Client: The target is a PhnB-like domain-containing protein from Lactobacillaceae: MQFLPYLTFHGQAYKALKFYQSVFGGHLDIQRAGELFETSDNKTANLVVHGVLTIDADFQITALDVIPGAPDIQSGATVSMGLHFNNAKKAAGIYGQLSENGQRVIDFTPKDWGGFFGIITDQFGVRWNIDATA

The starting design is an 85-residue minibinder: GRSAGTRPTSREIREFMERLLPIYERLRAEGDSPETRREMWRLIRAYGFTSREMRVLRSAARGGPEVVIAVAFNLAALYQLALQQ

The predicted pose of the binder on its target:
């Protein structure tokens, strides 16, 4: 099973990918506008045309900044990222790291149906549902 | 389409985006299909991105055709910004 989320930003993609690297580890491969096109505008040159954090063979986060003039084809925030663990201690650690400068929407606690569950909106506005078996 | 590696005109950029957007909408409405992916890649290859840009587009393909289209829009938009210099 693979998890390959795709996130769009309007200038924060680099910071977001670095943050996720600090949480999950992995290898970053980032293409910035200034590497592909000569531009005198540093803001534009630093925009992420395409970036990939490869965490492991089954987990990859892709992100980009929408370049001015490109259609903004991402829809609204009705979609959450779901992470499923078979280790509640590891899940609690990831939950804590993702909540840094963010908002804990549902605390990561044991649930009546078994297992653990919590929800965070992180500092970049990305929503994470964290689930672990008991 | 244009020759690979040449600077596109404003019209060529608009035509590319106009042709690619309905493919994106079809992916959203009907899901991913081999036919739709072939049509997407046909348009992208005919546009004439450089080898470096094509490498970026191919790296996006693991994320699916929607990611490829988003990256293609970004690359085309950079050409449009360069024309304003």
């Amino acid at each position: 099973m693979q998890f390959l989320p795709y996130l769009t930003f309007h200038g924060q993609a680099y910071k977001a990918l670095k943050f996720y690297q600090s949480v999950f580890g992995g290898h970053l491969d980032i293409q910035r506008a200034g590497e592909l096109f000569e531009t005198s505008d540093n803001k534009t040159a630093n925009l992420v045309v395409h970036g990939v954090l490869t965490i492991d063979a089954d987990f990859q986060i892709t992100a980009l900044d929408v370049i001015p003039g490109a259609p903004d084809i991402q829809s609204g925030a009705t979609v959450s990222m779901g992470l499923h663990f078979n280790n509640a201690k590891k899940a609690a650690g990831i939950y804590g790291q993702l909540s840094e400068n963010g908002q804990r929407v549902i605390d990561f606690t044991p649930k009546d149906w078994g297992g653990f569950f919590g929800i965070i909106t992180d500092q970049f506005g990305v929503r994470w549902n964290i689930d672990a078996t008991a | 389409g244009r020759s690979a590696g040449t600077r596109p005109t404003s019209r060529e950029i608009r035509e590319f985006m106009e042709r690619l957007l309905p493919i994106y909408e079809r992916l959203r409405a009907e899901g991913d299909s081999p036919e739709t992916r072939r049509e997407m890649w046909r348009l992208i290859r005919a546009y004439g991105f450089t080898s470096r840009e094509m490498r970026v587009l191919r790296s996006a393909a693991r994320g699916g055709p929607e990611v490829v289209i988003a990256v293609a829009f970004n690359l085309a938009a950079l050409y449009q910004l360069a024309l304003q210099q």

What does the site look like?

Consultant: It spans target strands carrying H50 and T62, a helix carrying E35 and L36, and loops carrying Y6, F37 and the stretch from I67 to I73. The binder meets it mainly through helices 3 and 4. All structures and binding effects here are model predictions, so experiments might show something different.

Client: Taking the start as the working design, what do the binder swaps Y24Q, V67A and A70D do?

Consultant: Predicted affinity is lower. In helix 1, Q24 loses tyrosine's packing and backbone hydrogen bond with target I73. In helix 4, A67 still touches target Y6 and D70 hydrogen-bonds to it, but binder N74 loses its bond to target V49.

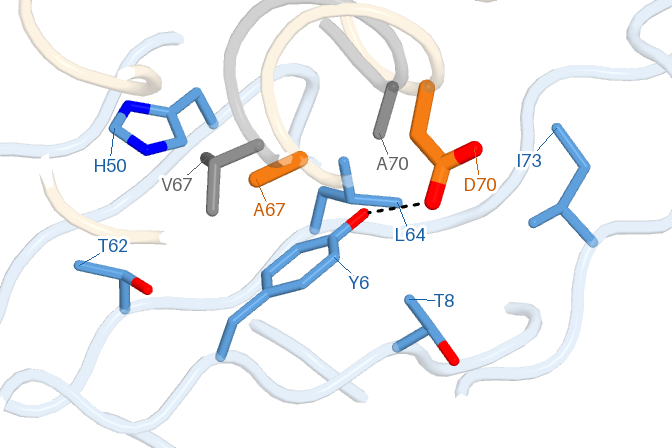
A70D and V67A near target Y6 and I73, with old side chains gray, new ones orange and target residues blue. These views use one predicted model apiece and draw its polar contacts as dashes; the text follows the consensus of the predictions, so the two can differ.

Client: And V67D with A77I?

Consultant: They are predicted to destabilize the complex severely, leaving no reliable pose. Aspartate puts charge where valine meets target Y6, and isoleucine may crowd the spot where alanine fits against target I67, G69 and A70.

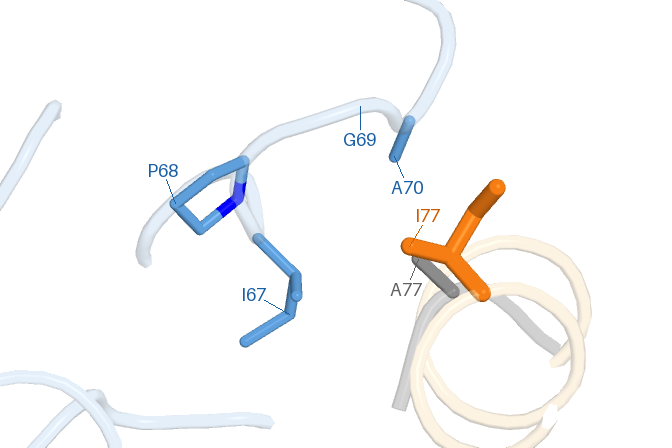
A77I beside target I67, G69 and A70.

Client: What about Y24I, V56T and A77Y?

Consultant: Predicted affinity is far lower, and the binder's placement is uncertain. Tyrosine may be too large at 77, but the mutant also removes the ring against target I73 and adds polarity against target Q31 and H50.

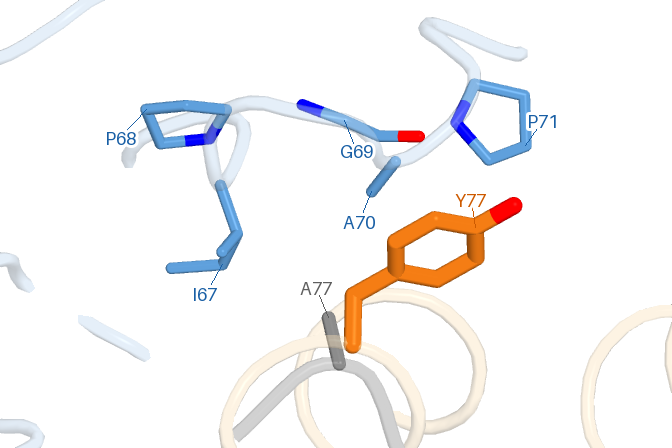
A77Y beside the target loop from I67 to P71.

Client: How does S59T with A82Q fare?

Consultant: Predicted affinity is essentially unchanged, so neither is kept. T59 in helix 3 rests more fully on target H50, and Q82 in helix 4 reaches target F37. Extra contact need not bring a gain.

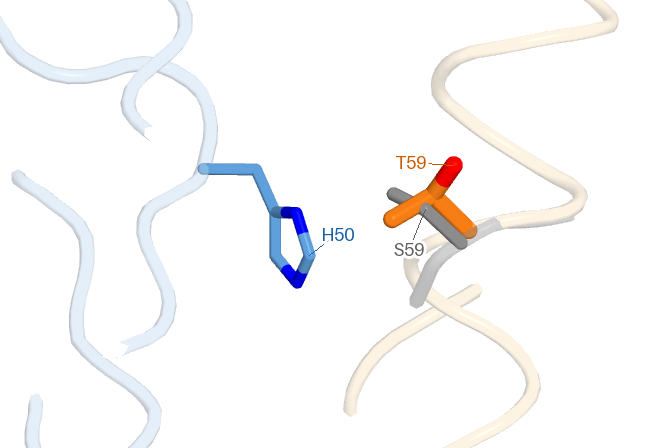
S59T next to target H50.

Client: What happens with F73Y and N74S?

Consultant: The pair is predicted to destabilize the complex. Y73 retains phenylalanine's contacts with target P71 and I73. S74 bonds to target Q74 but gives up asparagine's bonds to the backbone of target V49, D65 and I67, probably the larger cost.

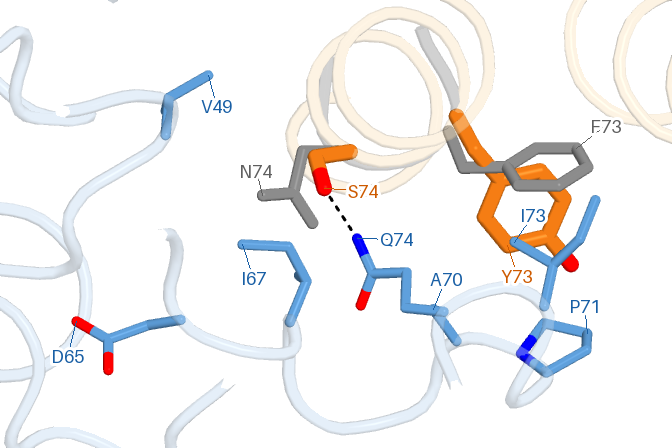
N74S and F73Y with target V49, D65, I67, P71 and I73.

Client: And V67E, A70I and V71M?

Consultant: Predicted affinity falls sharply, with no dependable pose. The original small, nonpolar residues lie against target Y6 and H50, so added bulk or charge may disrupt the seating of helix 4.

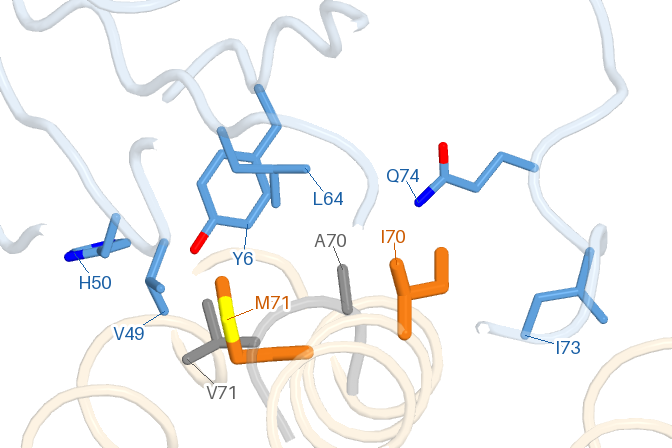
V71M and A70I near target Y6 and H50.

Client: What about Y24V with E53Y?

Consultant: This mutant is predicted to destabilize the complex greatly. V24 still touches target I73 but loses the hydrogen bond. In helix 3, Y53 gains packing and a backbone bond with target L36, while binder R52 loses its bond to target E35. Those trades don't clearly explain so large a drop.

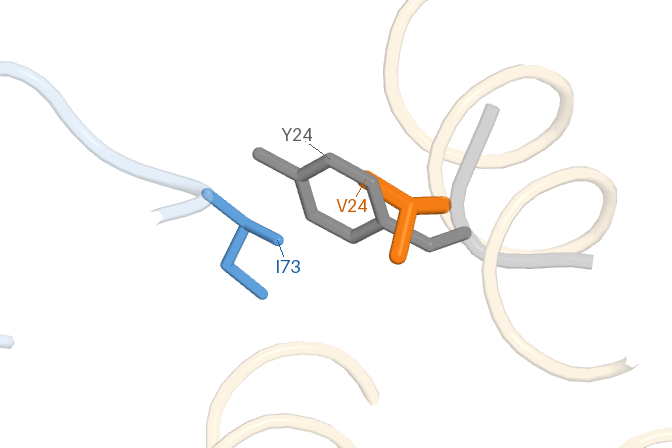
Y24V beside target I73.

Client: How do A60P, E66T and F73Y do?

Consultant: Predicted affinity is much lower, and no convincing pose emerges. Proline may distort helix 3 where alanine meets target H50. However, the swaps at 66, near target Y6, and 73, against target P71 and I73, could contribute.

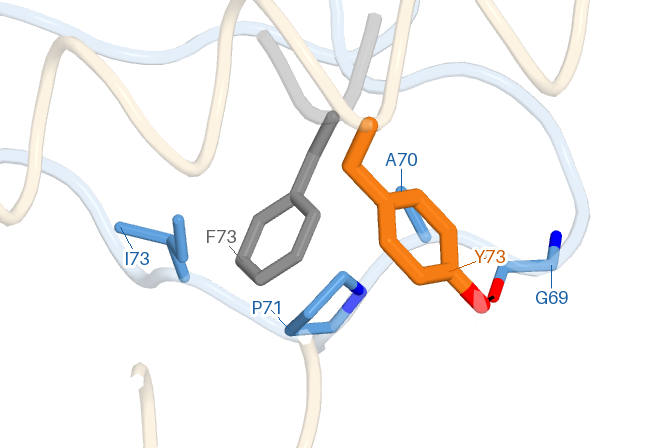
F73Y near target P71 and I73.

Client: And Y24F with V71Y?

Consultant: They are predicted to destabilize the complex strongly, with the binding geometry unresolved. F24 lacks the hydroxyl available for bonding to target I73, and Y71 may not fit where valine meets target H50.

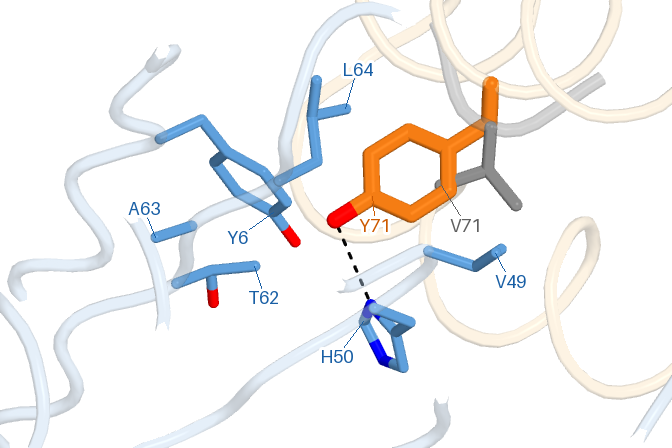
V71Y among target Y6, V49, H50 and L64.

Client: What do E53I and V67L do?

Consultant: Predicted affinity is lower. I53 leans on target F37, which glutamate only grazes, and L67 reaches target T62 as well as Y6. Yet binder N74 loses its bond to target V49, and binder L81 leaves target P68, suggesting helix 4 sits differently.

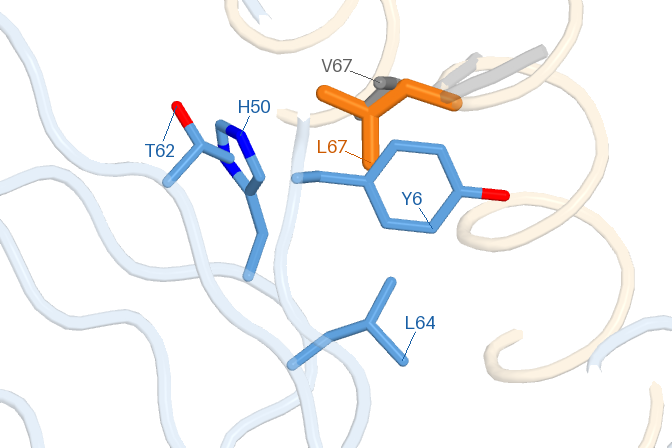
L67 replacing valine (V67L) near target Y6 and T62.

Client: What about M17Q, R52K and N74T?

Consultant: Predicted affinity drops steeply. Q17 loses a faint contact with target G69 and P71, and K52 loses arginine's bond to target E35. T74 touches target V49 and I67 without asparagine's backbone bonds, plausibly because it lacks an amide that both donates and accepts at that reach.

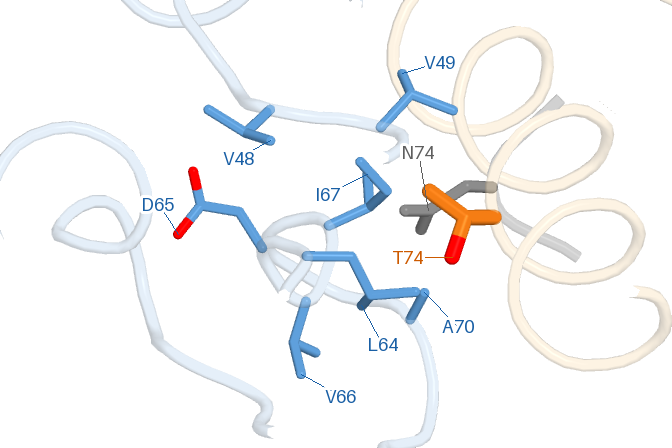
N74T among target V49, D65 and I67.

Client: And E53R with G63S?

Consultant: They are predicted to stabilize the complex, and this becomes the working design. R53 bonds to the backbone of target L36 and lies against F37. At the end of helix 3, serine's hydroxyl bonds to target T62, where glycine makes no lasting contact. Either swap could be responsible. Binder Y24 also trades its bond to target I73 for one to target Y6.

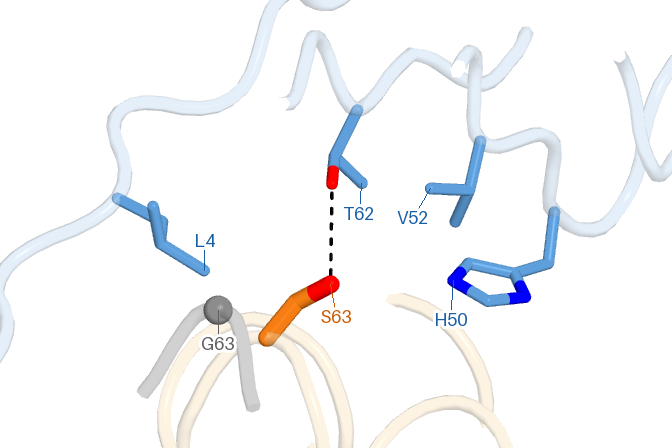
G63S near target H50 and T62.

Client: From there, what do Y24E and A60H do?

Consultant: Predicted affinity is far lower, without a trustworthy pose. Glutamate replaces a ring with a charge beside nonpolar target I73, and histidine may crowd target H50.

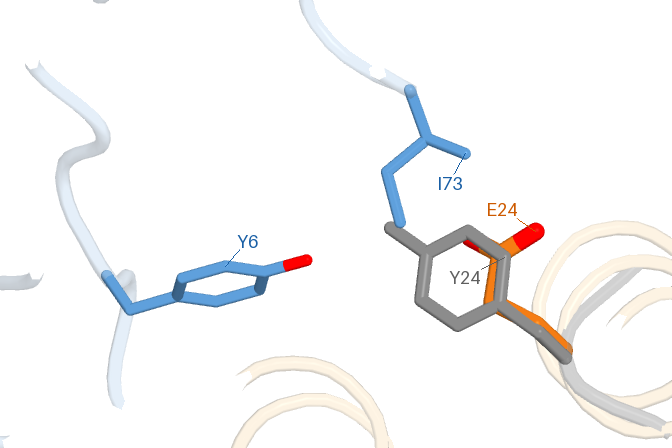
Y24E, overlaid on the earlier design's pose, with target Y6 and I73.

Client: How about Y24L with E66L?

Consultant: The mutant is predicted to destabilize the complex markedly. Neither leucine holds on to the target, so the contacts with target Y6 and I73 from these positions go. The binder shifts, and its R52 and R53 lose their backbone bonds. A new salt bridge from binder R55 to target D29 apparently cannot compensate.

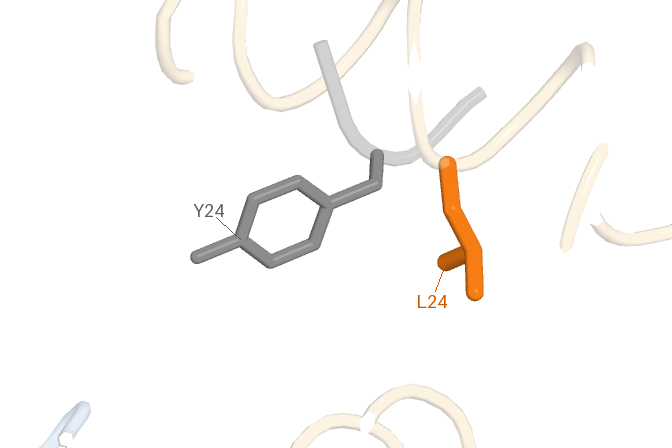
Y24L, with the old binder overlaid on the new pose and no target residue near enough to draw.

Client: And A77K with L78F?

Consultant: Predicted affinity is much lower, and the pose is undetermined. Lysine is long and charged for alanine's place against target I67, G69 and A70. Phenylalanine may also overfill leucine's space among target A33, F37 and I67.

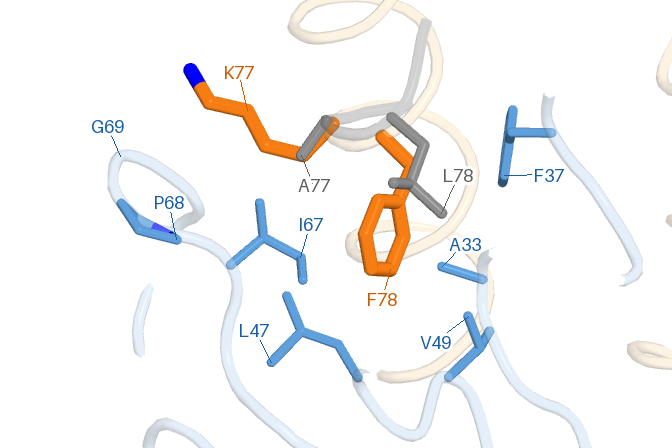
L78F and A77K with target A33, F37, I67 and G69.

Client: What about L21W, Y24H and A82Q?

Consultant: Predicted affinity is higher, and all three join the working design. In helix 1, W21 covers target P71 and I73, where leucine just brushes I73. H24 keeps a ring on target I73 but loses the bond to Y6, and Q82 reaches target F37. Tryptophan's broad face is a plausible source of the gain, since A82Q brings none alongside S59T, but it is never tested alone.

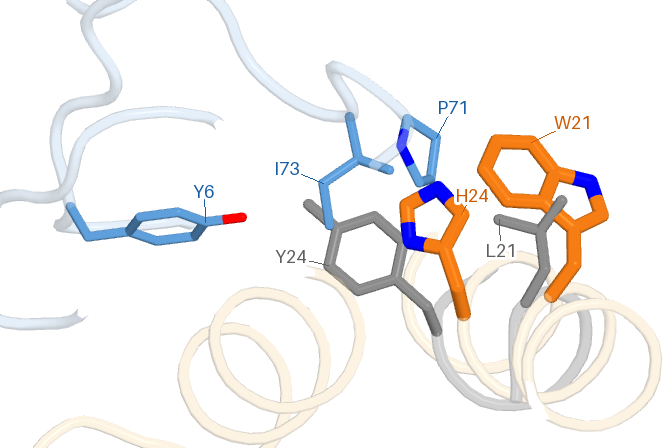
Y24H and L21W near target Y6, P71 and I73.

Client: How do Y79L and Q82H fare?

Consultant: They are predicted to destabilize the complex substantially. L79 still touches target F37, while H82 exchanges that contact for a backbone bond to target E38, and binder R53 stops packing against target L36. Poorer coverage of this hydrophobic patch may be the cost.

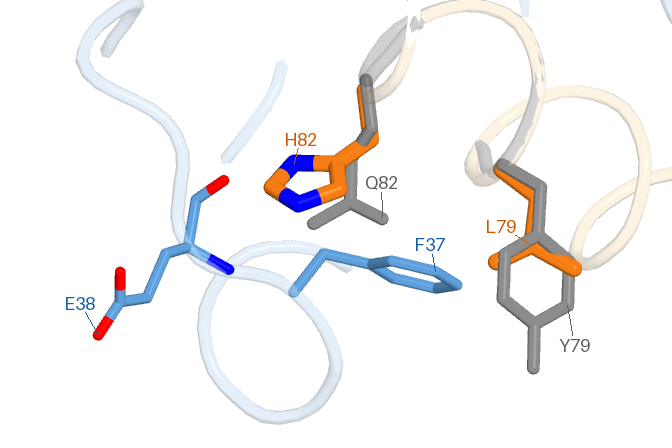
Q82H and Y79L beside target F37 and E38.

Client: And W21R, E39A and S63G?

Consultant: Predicted affinity is lower. R21 only skims target P71, and G63 loses serine's bonds, by now to both target Q60 and T62. Position 39, in helix 2, has no stable target contact either way. This supports tryptophan and serine without separating their effects.

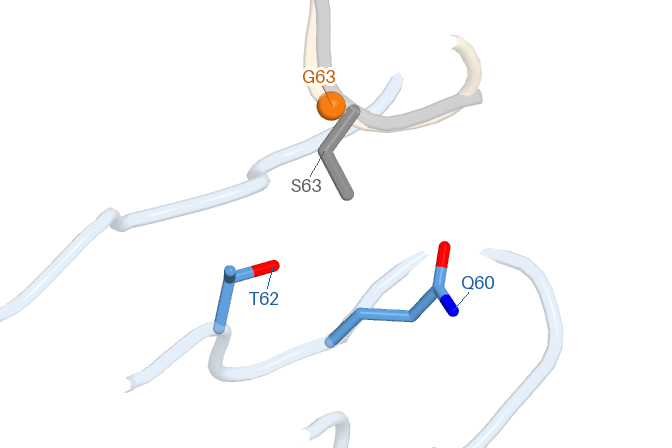
S63G next to target Q60 and T62.

Client: Which design is best overall?

Consultant: The one carrying L21W, Y24H, E53R, G63S and A82Q, with a confidently modelled interface and far higher predicted affinity than the start: GRSAGTRPTSREIREFMERLWPIHERLRAEGDSPETRREMWRLIRAYGFTSRRMRVLRSAARSGPEVVIAVAFNLAALYQLQLQQ

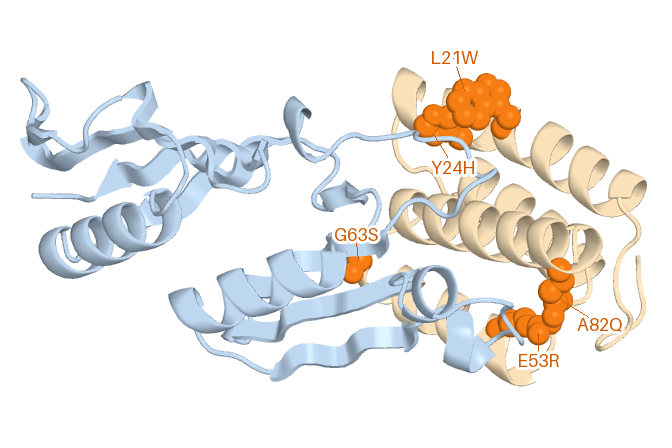
The final complex, with the target pale blue, the binder pale orange and side chains changed from the start as orange spheres.

Client: So what does this target want from a binder?

Consultant: The predictions favor a closely fitted helix 4, with N74 bonding to the backbone of target V49, D65 and I67. Around it they favor small nonpolar side chains: binder V67 and A70 against target Y6, A60 and V71 against target H50, and A77 against the target's I67 loop.

Target P71 and I73 suit rings, supplied by binder W21, H24 and F73, while target F37 is covered by binder L78, Y79 and Q82. Helix 3 adds hydrogen bonds, from R52 and R53 to the backbone of target E35 and L36, and from S63 to target Q60 and T62.

The predictions argue against bulk or charge at the small positions, shortening N74, and removing the ring at 24. Because every mutant combines swaps, these preferences are inferred from patterns, and none is established for a single residue.